Substitutions in an antibody Fv directed at an FHA domain-containing protein

The target was an FHA domain-containing protein from Selenomonadaceae: MGTAMALKGLRVVLEYGMLLWLIYFSVRLSHRMFAATREDLRAATRERRGPAERSGAALHVVAGDGIEGRRFAIGRELSIGRSEDNDVVLPDQFVSHHHVLIYRRENQYVAEDLGSRNHTYLNDNILTGRTYLHAGDVLRIGAVSLRFER

The starting binder was an antibody Fv: VH: EVQLVESGGALVQPGRSLRLSCAASGFTFSDNYMHWVRQAPGKGLEWVSGIKPEGDVIGYADSVKGRFTISRDNAKNSLYLQVNSLRAEDTALYYCVKENRGFRLSDDLTSSPAYWGQGTLVTVSS VL: DIVMTQFPLSLPVTPGEPASISCRSSQSDQNPNRVISLDWYLQKPGQSPQLLIYLVSDRYSGVPDRFSGSGSGTDFTLKISRVEAEDVGVYYCMQENGGYTFGQGTRLEIK

The site was largely polar and spanned several loops and strands. The heavy chain reached the acidic target residues E77, D85 and D87, along with H98 and the loop from L114 to R117. The light chain lay against target R105 and the stretch from T128 to H134, and both chains hydrogen-bonded to target R130. Binder residues are marked heavy or light, and numbering is sequential along each chain.

Every structure and effect on binding reported here came from computation, not experiment. Each mutant was made from, and compared with, the best design so far, called the incumbent.

Heavy D31Y with heavy R104H likely left complex formation about unchanged. Heavy Y31 rested against target H98, which the aspartate had only grazed. Heavy H104, in CDR-H3, gave up the arginine's salt bridges to target E77 and D87 and formed hydrogen bonds to target R48 and E77. Gains and losses may have cancelled, and the starting design remained the incumbent.

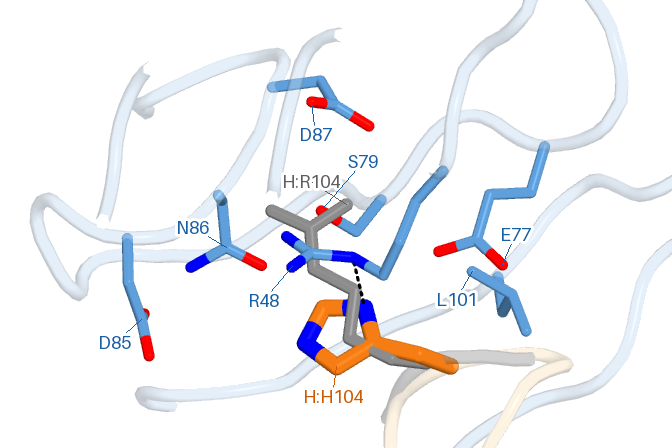
Heavy R104H is shown near target R48, E77, D85 and D87, with the old side chain gray, the new one orange and the target residues blue. In every panel, a dashed line is a polar contact in that particular model; only those that persist from model to model count as bonds in the text.

Relative to the incumbent, light N33V with light D58Q made the predicted interaction far weaker. Light N33 had paired its backbone with target Y132 and hydrogen-bonded to target H134, while light D58 had formed a salt bridge with target R105. Valine has no polar side chain and glutamine no charge, so either loss could have mattered, although the mutant could not be placed reliably on the target.

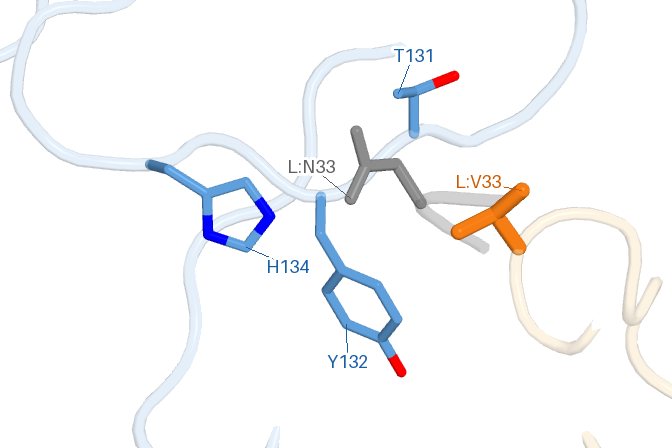
Light N33V is overlaid on the incumbent's pose beside target T131, Y132 and H134.

The binder carrying heavy F103R and heavy L105A showed a loss of predicted affinity. Heavy R103 hydrogen-bonded to target H98 but lacked the phenyl ring's contact with target D85. Heavy A105 kept the backbone hydrogen bond to target E77 but no longer packed against that residue or target R76. Reduced packing along CDR-H3 was a plausible cause.

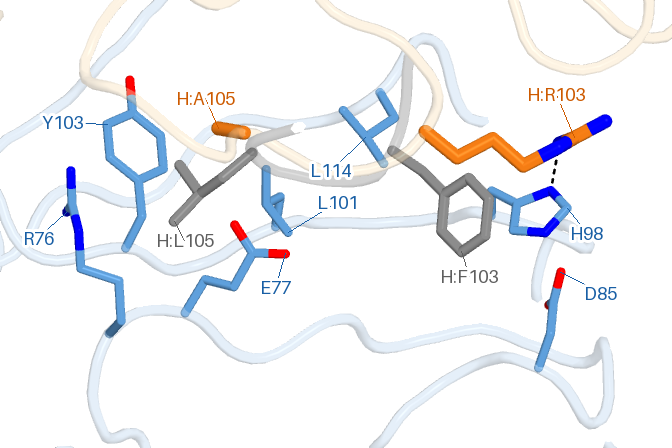
Heavy F103R and heavy L105A are shown with target R76, E77, D85 and H98.

With light S37R and light S61Y in place, the target was predicted to be engaged less well than by the incumbent. Light S37 had hydrogen-bonded to target R130, whereas light S61 had made no lasting contact. No dependable pose emerged, but a long, positive side chain might fit poorly where a small hydroxyl had met an arginine.

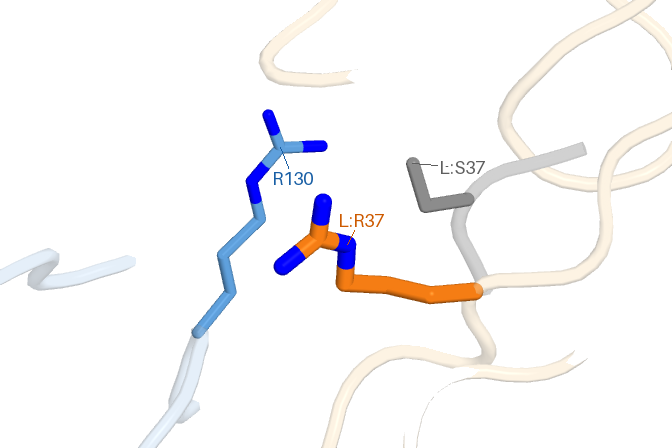
Light S37R is shown beside target R130.

Heavy T110I with light S37K likely disfavored complex formation. Both original residues had hydrogen-bonded to target R130. Isoleucine offers that arginine no side-chain acceptor, and lysine brings extra length and a like charge. Either could have been costly, though the mutant's binding geometry was uncertain.

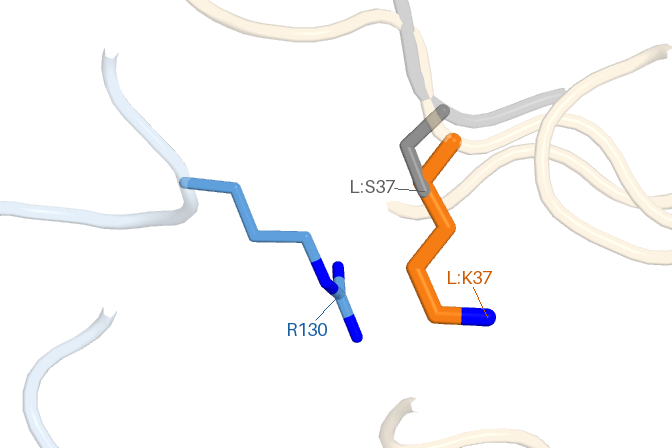
Light S37K is shown beside target R130.

Heavy L109A with light L55F weakened the computed interaction. Heavy L109 had rested on target Y103, and light L55 against target R105 and R130. One nonpolar side chain shrank while the other grew, and without a trustworthy pose their effects could not be traced.

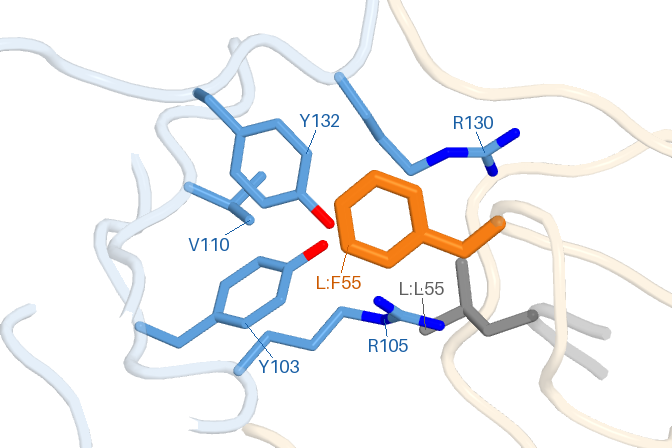
Light L55F is shown among target Y103, R105, V110 and R130.

The mutant carrying heavy Y33F, heavy L105I, light R34E and light V35R showed a large loss of predicted affinity. Light V35, in CDR-L1, had nestled among target V110, R130, T131 and Y132, a setting that may not accommodate a long, charged residue. However, the complex was not modelled with confidence, and any of the other substitutions could have contributed.

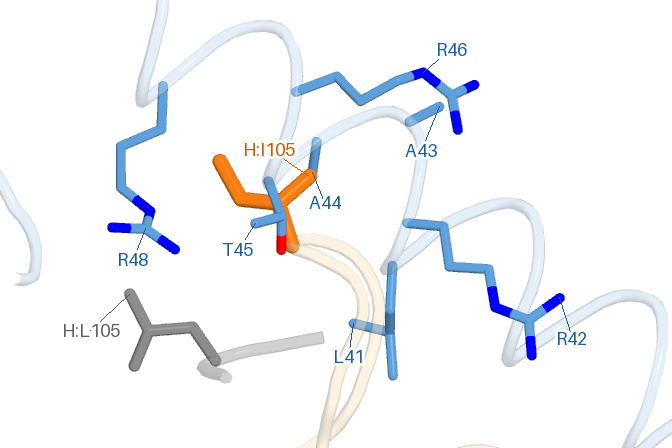
Heavy L105I is overlaid on the incumbent's pose, with target L41 to R46 and R48 drawn.

With heavy G102F and heavy L109Y in place, modelled engagement of the target was far poorer. Heavy G102 had only brushed target L114, and heavy L109 had lain against target Y103. The aromatic rings might have altered the shape of CDR-H3, but no reliable structure was available to show it.

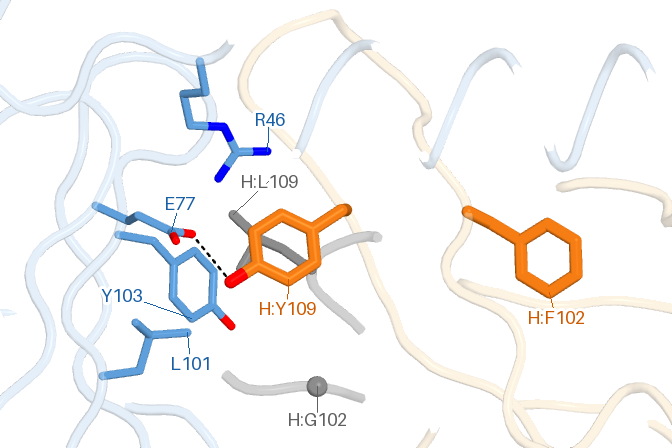
Heavy L109Y and heavy G102F are shown with target R46, E77, L101 and Y103.

Heavy L105P, light N33T, light L55F and light Y60L together likely disfavored complex formation by a wide margin. Heavy L105 had made a backbone hydrogen bond to target E77, which proline could disturb, and light N33 had bonded to target Y132 and H134. Light L55 had contacted target R105, while light Y60 had no regular partner. The mutant's placement was uncertain, leaving the cause open.

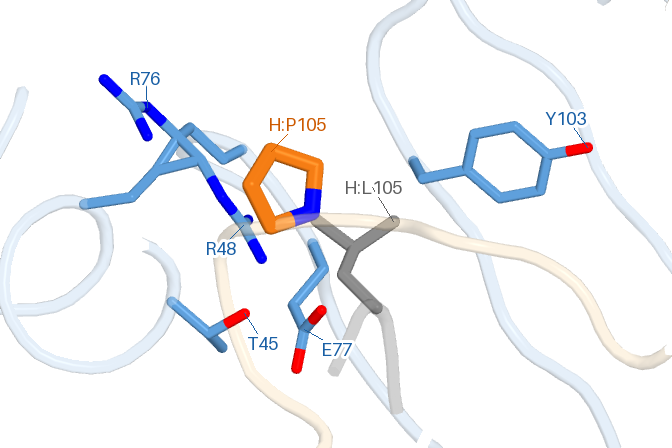
Heavy L105P is overlaid on the incumbent's pose near target R76, E77 and Y103.

Relative to the incumbent, heavy G102R, heavy L105Y, heavy Y115F and light L55F made the predicted interaction neither appreciably stronger nor weaker. The binder shifted, and heavy R102 took over the salt bridge to target E112 from heavy R101, while coming close to the like charge of target R130. Heavy Y105 kept the backbone bond to target E77, and heavy F115 made no stable contact. Light F55 preserved the leucine's contacts, so phenylalanine appeared tolerable in this setting. The starting design was retained.

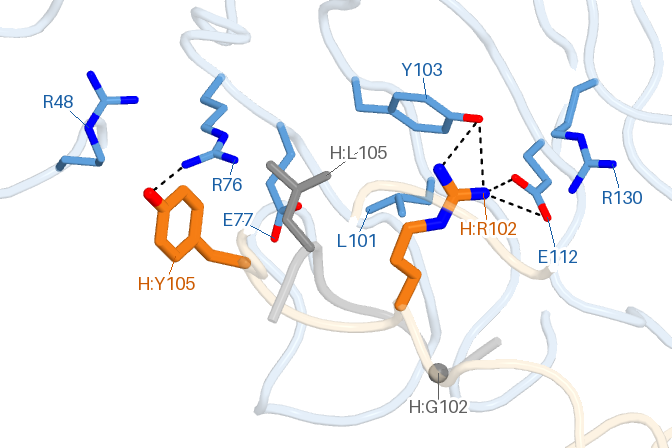
Heavy L105Y and heavy G102R are shown with target R76, E77, E112 and R130.

The binder carrying heavy D31Y, heavy F103I, heavy R104H and light R34H showed a gain in predicted affinity. Light R34 had merely skimmed the target, but light H34 hydrogen-bonded to the backbone and side chain of target T128 and packed against target T128 and T131. Heavy I103 kept contact with target H98, heavy Y31 bonded to target D85, and heavy H104 bonded to target R48 and E77. Nearby, heavy Y33 exchanged its packing on target G115 for a hydrogen bond to the backbone of target L114.

Heavy D31Y and heavy R104H had been about neutral as a pair, so the gain probably depended on heavy F103I, light R34H or both. All four substitutions were carried forward in the new incumbent.

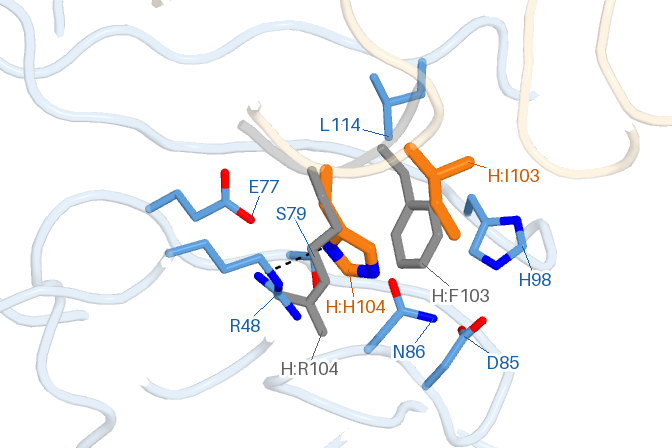
Heavy R104H and heavy F103I are shown with target R48, E77, D85 and H98.

With heavy Y33M and light S57T in place, the target was predicted to be engaged far better than by the incumbent. Heavy M33, in CDR-H1, lay against target G115 instead of bonding to target L114. A flexible, nonpolar side chain may suit the exposed backbone at a glycine. Heavy Y31 also switched its hydrogen bond from target D85 to S83 and packed against target H97, while heavy K52 moved its bond from the backbone of target G115 to that of S116. Light T57, like the serine, scarcely reached target R105. The contacts pointed toward the methionine, although it was not tested alone, and both substitutions passed into the new incumbent.

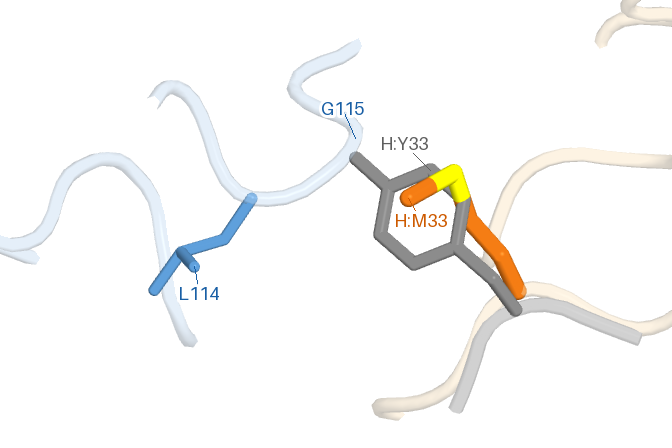
Heavy Y33M is shown at target L114 and G115, with the previous binder overlaid on the mutant's pose.

Heavy P53S with light L55F likely disfavored complex formation strongly. Heavy P53, in CDR-H2, had also rested on target G115, and serine lost that contact. Heavy E54 lost its hydrogen bond to target S96, and heavy Y31 left target S83 and H97 for D85. Light F55 added packing against target V110 but lacked the backbone bond to target R105. Either chain could therefore have accounted for the loss.

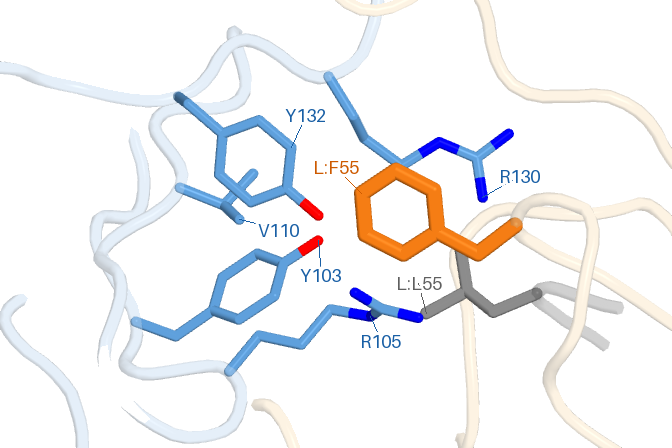
Light L55F is shown with target R105, V110, R130 and Y132.

Heavy R101K with light V35P made the computed interaction much weaker. Heavy K101 gained a salt bridge to target E112, and light P35 still packed against the valine's partners. Proline, however, has no backbone NH, and the backbone hydrogen bond with target R130 disappeared, as did the hold of light H34 on target T128. This suggested that the backbone fit of CDR-L1 mattered more than an added charge pair.

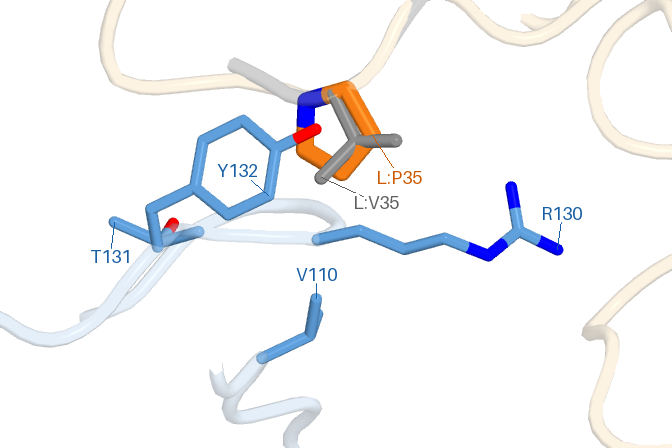
Light V35P is shown among target V110, R130, T131 and Y132, with the incumbent overlaid on the mutant's pose.

The mutant carrying heavy D56E and light V35Y showed a steep fall in predicted affinity. Heavy E56 kept the aspartate's charge and touched target R117, but no longer formed a salt bridge with it. Light Y35 contacted target T128 and G129, abandoning the valine's place against target V110 and Y132 and its backbone bond with target R130. The whole binder shifted, perhaps because the larger side chains did not fit the earlier arrangement.

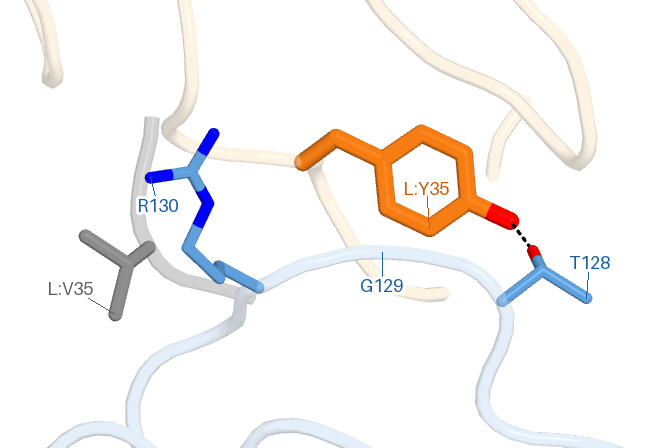
Light V35Y is shown near target T128, G129 and R130, with the incumbent overlaid on the mutant's pose.

With heavy E54L and light S37Q in place, modelled engagement was far worse. Heavy L54 retained the contacts with target R117, but its nonpolar side chain could not hydrogen-bond to target S96. Light Q37 still bonded to target R130, though its extra bulk may have disturbed its neighbors. Elsewhere, light H34 stopped packing against target T128, and heavy Y31 lost its bond to target S83.

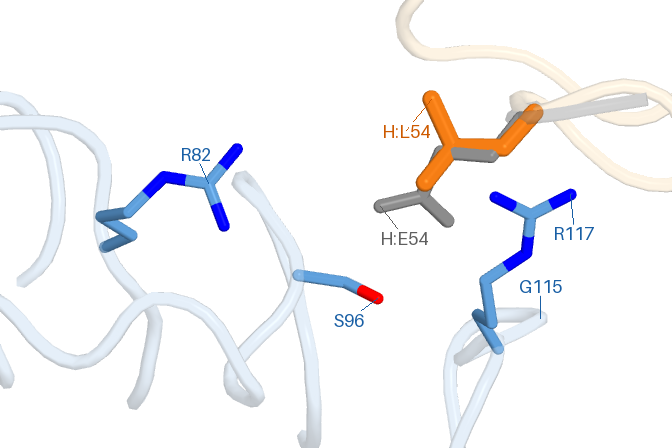
Heavy E54L is shown with target R82, S96, G115 and R117.

Heavy Y31D, heavy L105P, light H34Q and light Y60A together likely made complex formation much less favorable. Heavy D31 bonded to target H98 but lost the tyrosine's contacts with target S83 and H97. Light Q34 made hydrogen bonds to target T128 and T131 without the ring's packing. Heavy P105 gained a backbone bond to target R48, while nearby heavy I103 came away from target S79, D85 and N86. Light position 60 had no consistent contact before or after. New hydrogen bonds apparently did not make up for the lost packing.

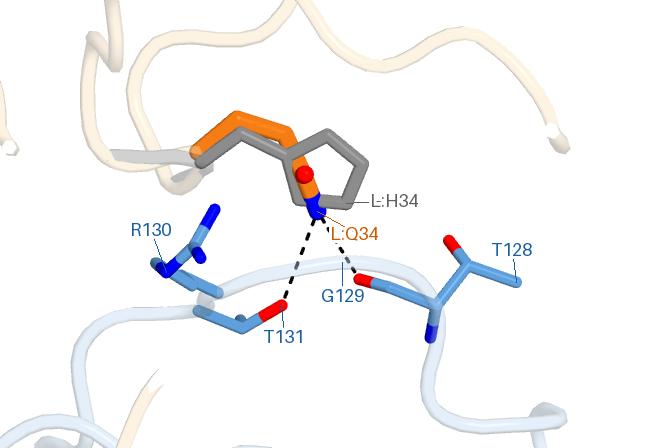
Light H34Q is shown beside target T128, G129, R130 and T131.

The best design overall carried D31Y, Y33M, F103I and R104H in the heavy chain and R34H and S57T in the light chain. Its interface was modelled with confidence, and it was predicted to bind far better than the starting design.

Its sequence was: VH: EVQLVESGGALVQPGRSLRLSCAASGFTFSYNMMHWVRQAPGKGLEWVSGIKPEGDVIGYADSVKGRFTISRDNAKNSLYLQVNSLRAEDTALYYCVKENRGIHLSDDLTSSPAYWGQGTLVTVSS VL: DIVMTQFPLSLPVTPGEPASISCRSSQSDQNPNHVISLDWYLQKPGQSPQLLIYLVTDRYSGVPDRFSGSGSGTDFTLKISRVEAEDVGVYYCMQENGGYTFGQGTRLEIK

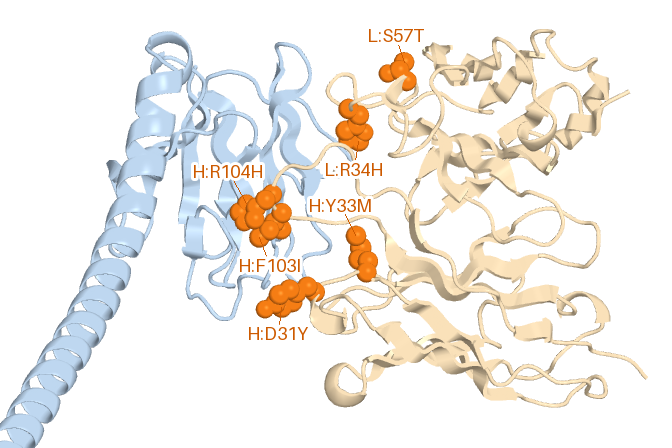
The final complex is shown with the target pale blue, the binder pale orange and the side chains that differ from the start as orange spheres.

In the light chain, the predictions favored a CDR-L1 fitted closely to the target backbone, with light N33 paired to target Y132 and a compact, nonpolar light V35 paired to target R130. These were accompanied by a polar ring at light 34 for target T128, a small hydroxyl at light 37 for target R130, and light L55 and an acidic light D58 for target R105.

In the heavy chain, they favored a hydrogen-bonding aromatic residue at heavy 31 for target S83, H97 and H98, and nonpolar packing from heavy M33 and P53 on target G115. The best design also placed acidic side chains at heavy 54 and 56 against target S96 and R117, an aliphatic one at heavy 103 against target H98, and histidine at heavy 104 by the backbone of target D85.

The predictions argued against proline or large residues at light 35, longer side chains at light 37, and the loss of packing or polar contacts in CDR-H2. Because every mutant combined substitutions, these preferences were better supported as a set than at any single position.